Interviewer: The target is 1-acyl-sn-glycerol-3-phosphate acyltransferase from Adonisia turfae, and the design is a 68-residue minibinder.

Target sequence: MHILKRMLQDQIWIWGCLIYFNYFKLTCEGAEHLPKDSPYLLVANHASHLDGPAIIAAHGCHMYKVHSLAAKDYFFDHPLKDWFCRHVLNMIPVDRCSGSLQSFRECEQAIYHGKILLIFPEGGRSLTGQLQDLKLGFGMMALKLGVPIVPVYIQGSYKALPKGQLFPQQYPIQVCFGPPIDLISYRDKVGTLTKRQLYQAIVNQVKKSIEDLEHQMTL

Starting design: MKMTIEELAPYVKDEQELILIYEYEDGTVSQSLADIYLDKDGNVEAVEFISLTGRQPENYTILSFEIV

The predicted pose of the binder on its target:
């Protein structure tokens, strides 16, 4: 069973990379910022269904090391889809509010096993490409997981697969990784600052870091 | 017994971490980690659910809770 799962992942990885680098002309900036050792978080803007696989391909580690979040009602509504999404695509189901205890515990287990989590903190695709103000609940999650956060900015994917289209167009996709955000300084302030102040500081830094990457790419 | 989030105030301290079991209007039940914030008068000022995607639950009632 594990051998079959790994073989499927290898094929998906190989063909996915071929499609992204050749059809979408995927380019990557800032790969030198990626931590040498897992675990860590990849936190990105979200504008297209193409974003997850694009970031994983640009990241360069084999996809089995990366877990992503997926809508429970859509990807996990049938036992065969559930198995495939969960075990082959490494998806963690999230419900309406993306805050279920089970979903969080699955994220903790992935972190404990040295995996990388890809998170789109807006909960959905943005029409503007700009990250909205993050809720403090993201800051709570980040502090509890306690691993570095790599900010990620992706562009071009909306043009390649706009909302409502079934087939993607050839359009260049660019991914930029920023310097990791270390949570040690925030953990050192536990007991000095309130929980809300800590969460707010974390979410502000994550948003700022992604916005800085956007400005870098548009210059 | 079903409760509102405001009715939790006597059972918690400010910044209390909880596991909440709650029900949406359509009967769907969910369970989450949350922090409860009290004002100076001891009333619930805010609740913040742990969030993997930046969203917060709306329009729910509390079925039960557990102090963490």
């Amino acid at each position: 069973m594990h051998i079959l799962k790994r073989m499927l992942q290898d094929q998906i990885w190989i063909w996915g990379c071929l499609i992204y680098f050749n059809y979408f002309k995927l380019t990557c900036e800032g790969a030198e910022h990626l931590p040498k050792d897992s675990p860590y978080l990849l936190v990105a803007n979200h504008a297209s269904h193409l974003d997850g696989p694009a970031i994983i391909a640009a990241h360069g580690c084999h996809m089995y090391k990366v877990h992503s979040l997926a809508a429970k009602d859509y990807f996990f509504d049938h036992p065969l889809k559930d198995w495939f999404c969960r075990h082959v695509l490494n998806m963690i189901p999230v419900d309406r509010c993306s805050g279920s205890l089970q979903s969080f515990r699955e994220c903790e287990q992935a972190i404990y096993h040295g995996k990388i989590l890809l998170i789109f903190p807006e909960g959905g695709r943005s029409l503007t490409g700009q990250l909205q103000d993050l809720k403090l609940g993201f800051g709570m999650m980040a502090l509890k997981l306690g691993v570095p956060i790599v900010p990620v900015y992706i562009q071009g994917s909306y043009k390649a697969l706009p909302k409502g289209q079934l087939f993607p167009q050839q359009y260049p996709i660019q991914v930029c990784f920023g310097p990791p955000i270390d949570l040690i300084s925030y953990r050192d302030k536990v007991g000095t600052l309130t929980k809300r102040q800590l969460y707010q500081a974390i979410v502000n830094q994550v948003k700022k870091s992604i916005e800085d990457l956007e400005h870098q790419m548009t210059l | 017994m079903k409760m509102t989030i405001e009715e939790l105030a006597p059972y918690v301290k400010d910044e209390q971490e909880l596991i909440l079991i709650y029900e949406y209007e359509d009967g769907t039940v969910s369970q989450s980690l949350a922090d409860i914030y009290l004002d100076k008068d001891g009333n619930v000022e805010a609740v913040e659910f742990i969030s993997l995607t930046g969203r917060q639950p709306e329009n729910y009632t509390i079925l039960s809770f557990e102090i963490v």

How does it sit?

Designer: The binder lays three strands against the target. Its Leu33 and Ile50 rest on target Phe104, while its loop residue Leu52 reaches target Leu69 and Met141. Acidic binder side chains pair with target Arg96, Lys144, Lys195 and Arg196. All these structures and binding effects, however plausible, are computed rather than measured.

Interviewer: Each trial mutates the best design so far, the parent. Briefly, what is the expected effect of E15Y/L33A/L52K?

Designer: Binding is expected to diminish greatly. The variant has no reliable placement on the target. Ala33 gives up the bulk that covered target Leu101 and Phe104, and Lys52 brings charge to a largely nonpolar pocket. Either could hurt, as could replacing Glu15 beside target Lys195.

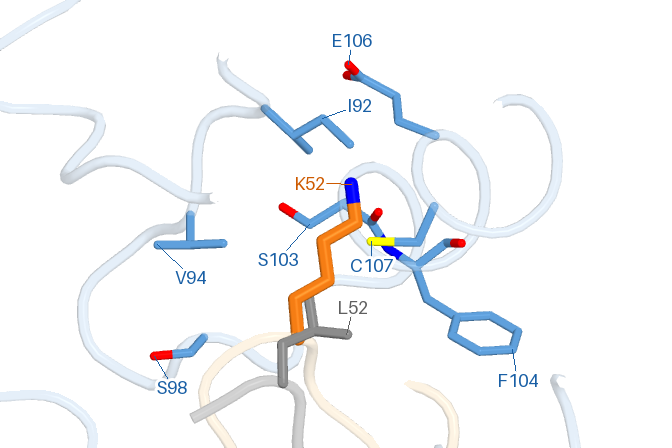
L52K laid onto the parent's pose near target Val94, Phe104 and Cys107, with the old side chain gray, the new one orange and target residues blue. These views use one predicted model apiece and draw its polar contacts as dashes; only those that persist from model to model count as bonds in the text.

Interviewer: Does Y37F/I50L make it bind better?

Designer: Yes, predicted binding goes up, and this becomes the parent. On the second strand, Phe37 keeps contact with target Arg196 and adds Lys195. In the loop, Leu50 stays on target Phe104, Met140 and Met141, trading Gly99 for Lys144. Better nonpolar fit may outweigh the lost salt bridge from binder Asp26 to Arg96.

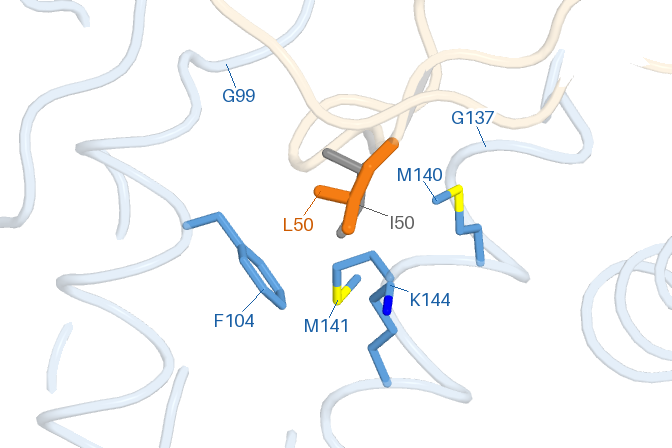
I50L beside target Phe104, Met140, Met141 and Lys144.

Interviewer: Does E48D/F49Y/G54H weaken or strengthen binding?

Designer: It weakens it sharply in the prediction. The shorter Asp48 loses the hydrogen bonds to the backbone of target Leu136 and Gly137, and His54 loses glycine's backbone bond to target Pro121. Tyr49 gains target Met141, but the binder shifts, and its Leu50 leaves Met140.

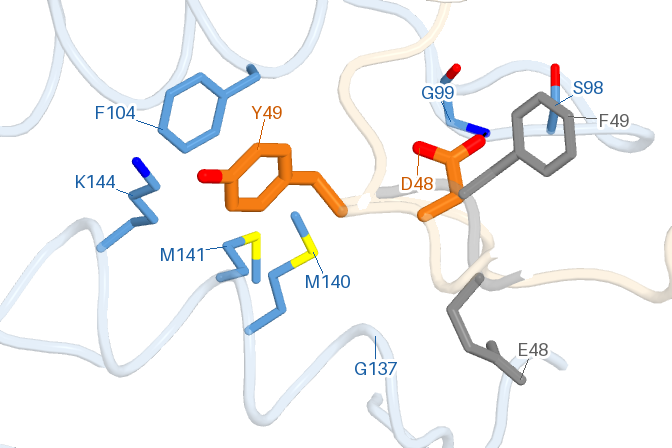
F49Y and E48D near target Gly137, Met140 and Met141, with the old binder laid onto the new pose.

Interviewer: Is E15S/S32Y/E48H/Q56Y expected to increase affinity?

Designer: No, little change is expected, so the parent stays. Tyr32 settles on target Gly99 and Ser100, Tyr56 bonds to the backbone of Leu136 and Gly137, and His48 contacts Leu136 and Arg196. However, Ser15 keeps only a backbone bond to target Lys195, and binder Leu33 leaves Leu101 and Phe104. Gains and losses seem to cancel.

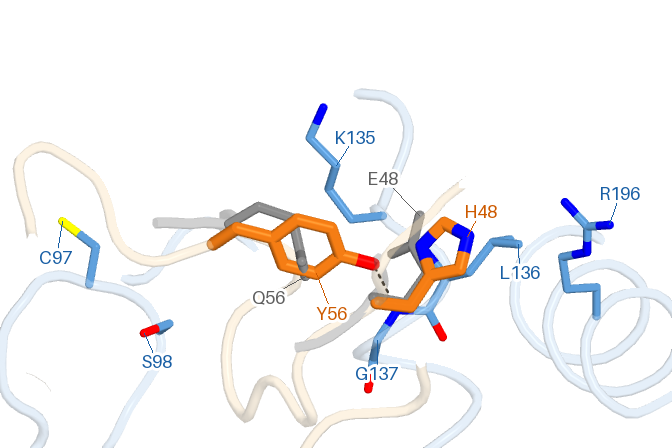
E48H and Q56Y near target Lys135, Leu136, Gly137 and Arg196.

Interviewer: Is binding diminished in the D35G/F37L/T53A/P57V variant?

Designer: Yes, predicted binding is much diminished. Gly35 cannot make aspartate's salt bridge to target Lys195 or its hydrogen bond to Tyr199, and Leu37 also lets go of Lys195. Ala53 gains a backbone bond to target Gly123, while position 57 still makes no lasting contact. The damage plausibly centres on the Lys195 patch.

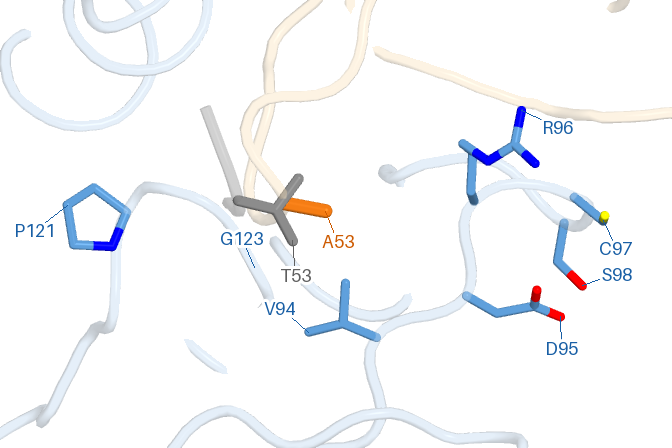
T53A near target Cys97, Ser98, Pro121 and Gly123.

Interviewer: Is complex formation favoured or disfavoured by S32N/L52S/G54N?

Designer: Favoured, according to the prediction, making this the new parent. Asn54 keeps the backbone bond to target Pro121, adds hydrogen bonds to the backbone of Asp133 and Lys135, and lies against Leu134. Asn32 bonds to the backbone of target Leu101, and binder Asp26 regains Arg96. Ser52 retains only Met141 from leucine's pocket, so filling that pocket appears optional when other contacts compensate.

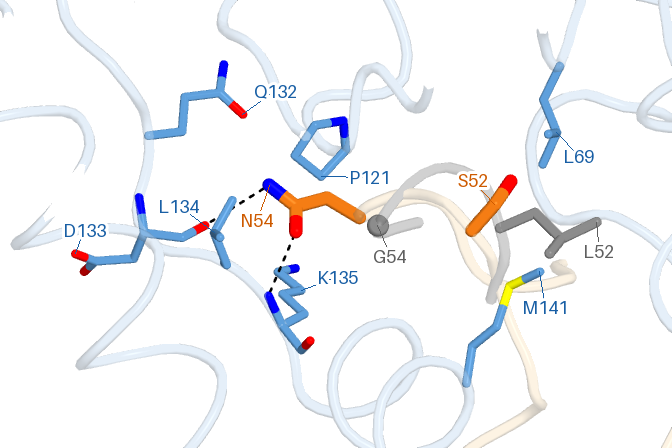
L52S and G54N near target Pro121, Asp133, Lys135 and Met141.

Interviewer: What effect should we expect from Y24F/E48R/N54D/R55P?

Designer: A large loss of binding is expected, and no dependable pose emerges. Asp54 lacks the amide that can donate hydrogen bonds to target backbone, Pro55 constrains the loop beside target Cys97, and Arg48 adds positive charge to an already basic region. Phe24 drops a hydroxyl near target Arg96. Their effects cannot be separated.

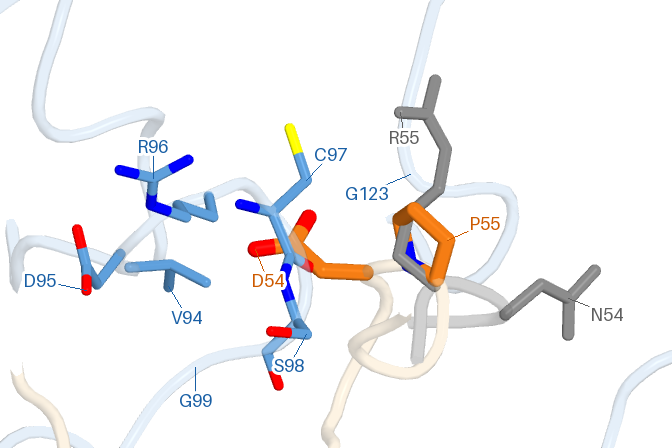
N54D and R55P laid onto the parent's pose near target Arg96, Cys97 and Gly123.

Interviewer: Does F37Q/R55N improve binding?

Designer: No, it is predicted to bind worse. Gln37 keeps target Arg196 but loses Lys195, suggesting that the ring covers those long side chains better. Asn55 moves from target Cys97 to Arg96 and bonds to its backbone, while binder Asp26 and Thr28 lose their bonds to that arginine.

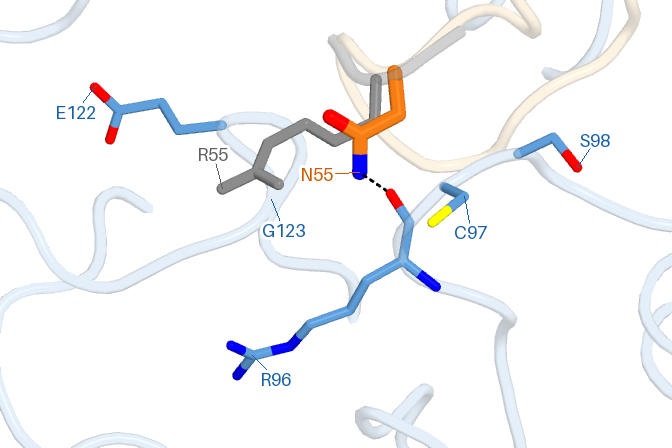
R55N near target Arg96, Cys97 and Ser98.

Interviewer: Is binding weaker or stronger with E15D/I19A/E48P?

Designer: Far weaker, as modelled, with no trustworthy pose. Proline may distort the third strand where Glu48 met target Leu136 and Gly137. Asp15 shortens the side chain against target Thr194 and Lys195, and Ala19 removes bulk near Leu101. Any of these could contribute.

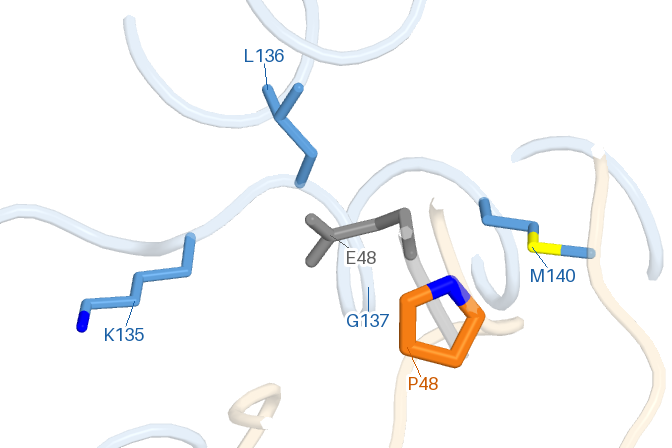
E48P laid onto the parent's pose near target Leu136, Gly137 and Met140.

Interviewer: Should affinity increase with L33Y/A46E/E48L/R55A?

Designer: Yes, an increase is expected, and this takes over as parent. Leu48 gives up a hydrogen bond but extends its packing from target Leu136 and Gly137 to Met140 and Tyr199, a surface that suits a nonpolar side chain. Glu46 adds a salt bridge to target Arg196. Tyr33 keeps Leu101, Phe104 and Lys144, and Ala55 fits against Cys97 and Ser98. No single mutation can claim the gain.

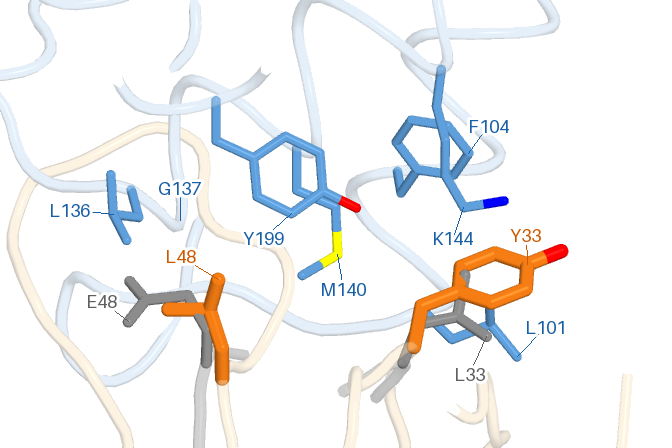
E48L and L33Y against target Leu101, Phe104, Leu136, Met140 and Tyr199.

Interviewer: Does the E15L/F37V/A55V variant lose binding?

Designer: Yes, the predicted loss is large. Leu15 keeps target Thr194 but loses its bonds to Lys195, and Val37 only grazes Arg196. Binder Asp35 and Glu45 lose their salt bridges to those two basic residues, although Glu17 picks up Lys195. Val55 trades target Ser98 for Arg96. The loosened Lys195 patch seems the likeliest cause.

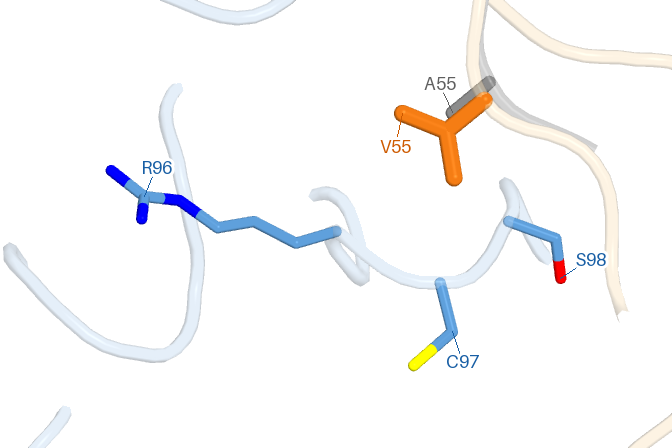
A55V beside target Arg96, Cys97 and Ser98.

Interviewer: Does E46Y/N54E favour or disfavour the complex?

Designer: It is computed to disfavour it. Tyr46 touches target Asp133 but replaces the Arg196 salt bridge with a hydrogen bond. Glu54 keeps only Leu134, losing the bonds to target Pro121, Asp133 and Lys135. A longer, charged side chain probably fits this backbone-lined site less well than asparagine.

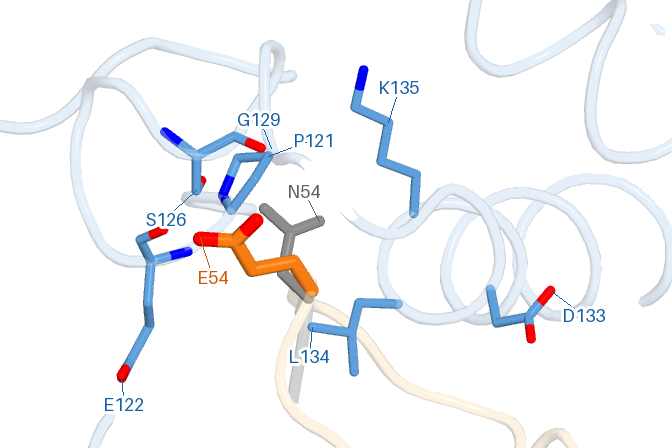
N54E near target Pro121, Asp133, Leu134 and Lys135.

Interviewer: In short, what should K13S/S30E/N32S do to binding?

Designer: It is expected to have essentially no effect, and the parent is kept. Position 13 has no stable target contact either way. Ser32 exchanges packing on target Ser100 for a hydrogen bond to the Gly99 backbone. Glu30 sits near the like-charged target Asp95, at no evident net cost.

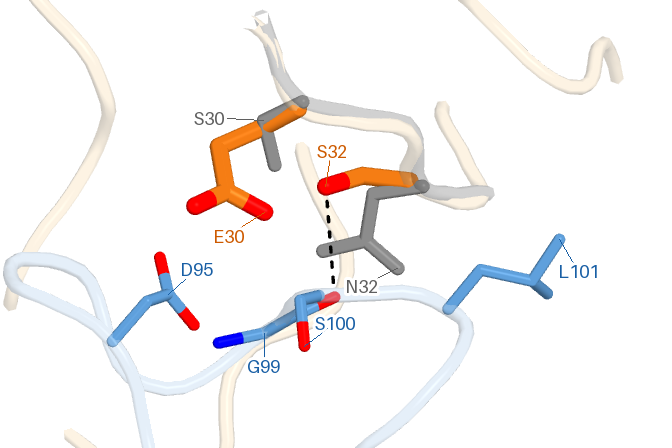
N32S and S30E near target Asp95, Gly99 and Ser100.

Interviewer: Does A55T/Q56L help it bind?

Designer: No, predicted binding drops. Thr55 leaves target Cys97 and Ser98 for Arg96, and binder Tyr24, Asp26 and Thr28 all lose their hold on that arginine. Leu56, like the glutamine before it, only brushes the target. Thr55 may be displacing Arg96 from its partners.

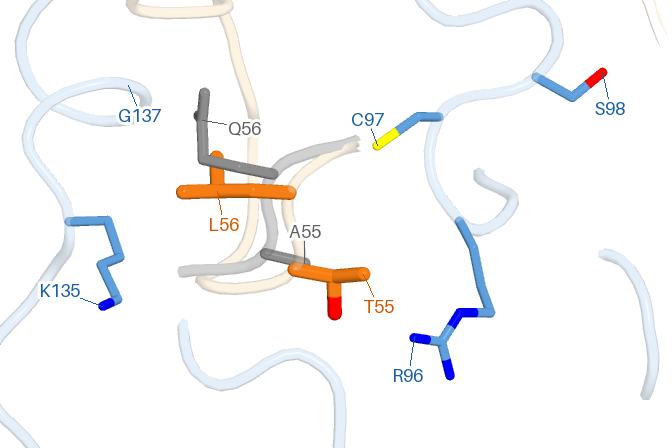
A55T and Q56L near target Arg96, Cys97 and Ser98.

Interviewer: Does E17A/E45R/L50H/Q56W strengthen or weaken the interaction?

Designer: The prediction is a severe weakening. Ala17 removes the salt bridge to target Lys144, and Arg45 turns attraction to Arg196 into likely repulsion. His50 puts a polar ring against target Phe104, Met140 and Met141 and loses Lys144. Trp56 finds no lasting contact to compensate.

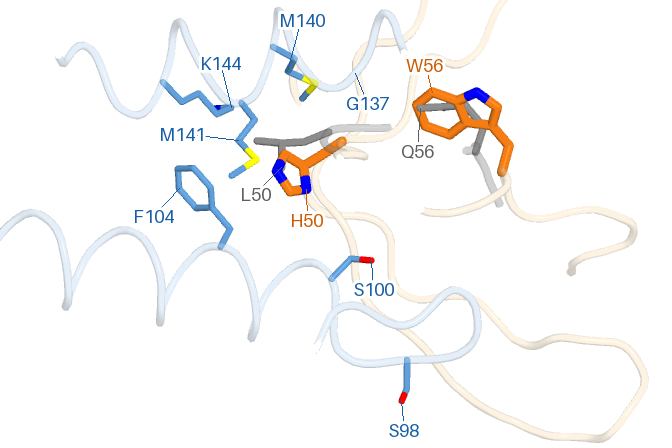
L50H and Q56W with target Phe104, Met140, Met141 and Lys144.

Interviewer: Is higher affinity expected from Y24K/E45R/E46D/S51D?

Designer: No, a steep decrease is expected. Arg45 again faces target Arg196 with like charge, although Asp46 keeps its salt bridge there. Lys24 leaves target Arg96, as do binder Asp26 and Thr28. Asp51 retains its backbone bonds to target Gly137 and Phe138 but loses serine's bond to Ser98. Both arginine patches appear to suffer.

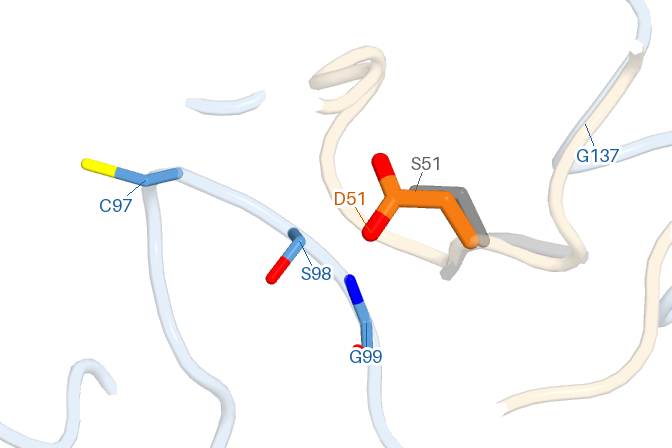
S51D near target Ser98, Gly99 and Gly137.

Interviewer: Is binding reduced by E17Y/N32Y/E46D/L48H?

Designer: Yes, heavily, in the prediction. Tyr17 packs against target Met140 and Lys144 but forfeits the salt bridge, and His48 keeps only Leu136 from leucine's broad contact. Tyr32 gains a hydrogen bond to target Asp95, and Asp46 still pairs with Arg196. Tyr32 and His48 also appeared in a neutral trial, so the cost here may come from giving up Leu48 or Glu17.

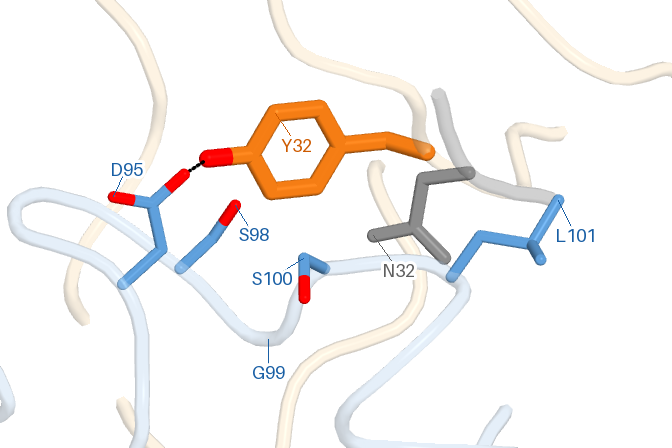
N32Y beside target Asp95, Ser98, Gly99 and Ser100.

Interviewer: Which design comes out best overall?

Designer: The one carrying Y37F/I50L, S32N/L52S/G54N and L33Y/A46E/E48L/R55A. It is predicted to bind far better than the start, with a confidently modelled interface.

Final design: MKMTIEELAPYVKDEQELILIYEYEDGTVSQNYADIFLDKDGNVEEVLFLSSTNAQPENYTILSFEIV

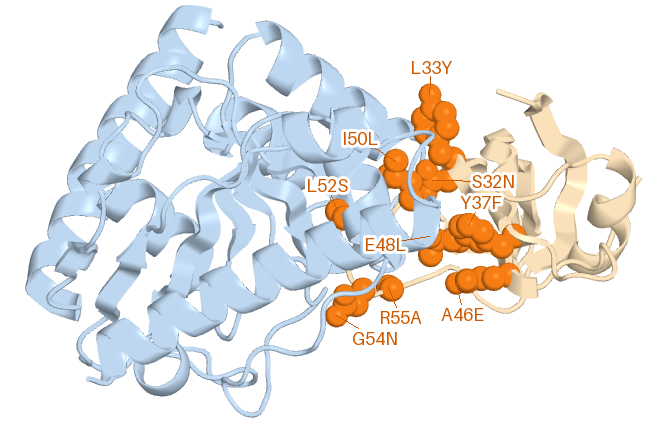
The whole final complex, target pale blue and binder pale orange, with side chains that differ from the start as orange spheres.

Interviewer: What does this target want from a binder?

Designer: Every trial combines mutations, so these preferences are inferred. The predictions favour a nonpolar centre, with binder Tyr33, Leu48 and Leu50 covering target Leu101, Phe104, Leu136, Met140 and Met141. Around it they favour acids facing the target's basic residues: Glu17 for Lys144, Asp26 for Arg96, Asp35 for Lys195, and Glu45 and Glu46 for Arg196. Binder Glu15 and the ring of Phe37 complete the Lys195 patch.

In the binder's loop, they favour compact residues: Ser51 and Asn54 to hydrogen-bond with target backbone, and Ala55 to fit beside Cys97. Serine is enough at binder position 52, and positions 13, 30 and 32 seem tolerant. The predictions argue against positive charge at 45, 48 or 52, acids at 54, proline at 48 or 55, branched side chains at 55, and removing the ring at 37 or the acid at 35.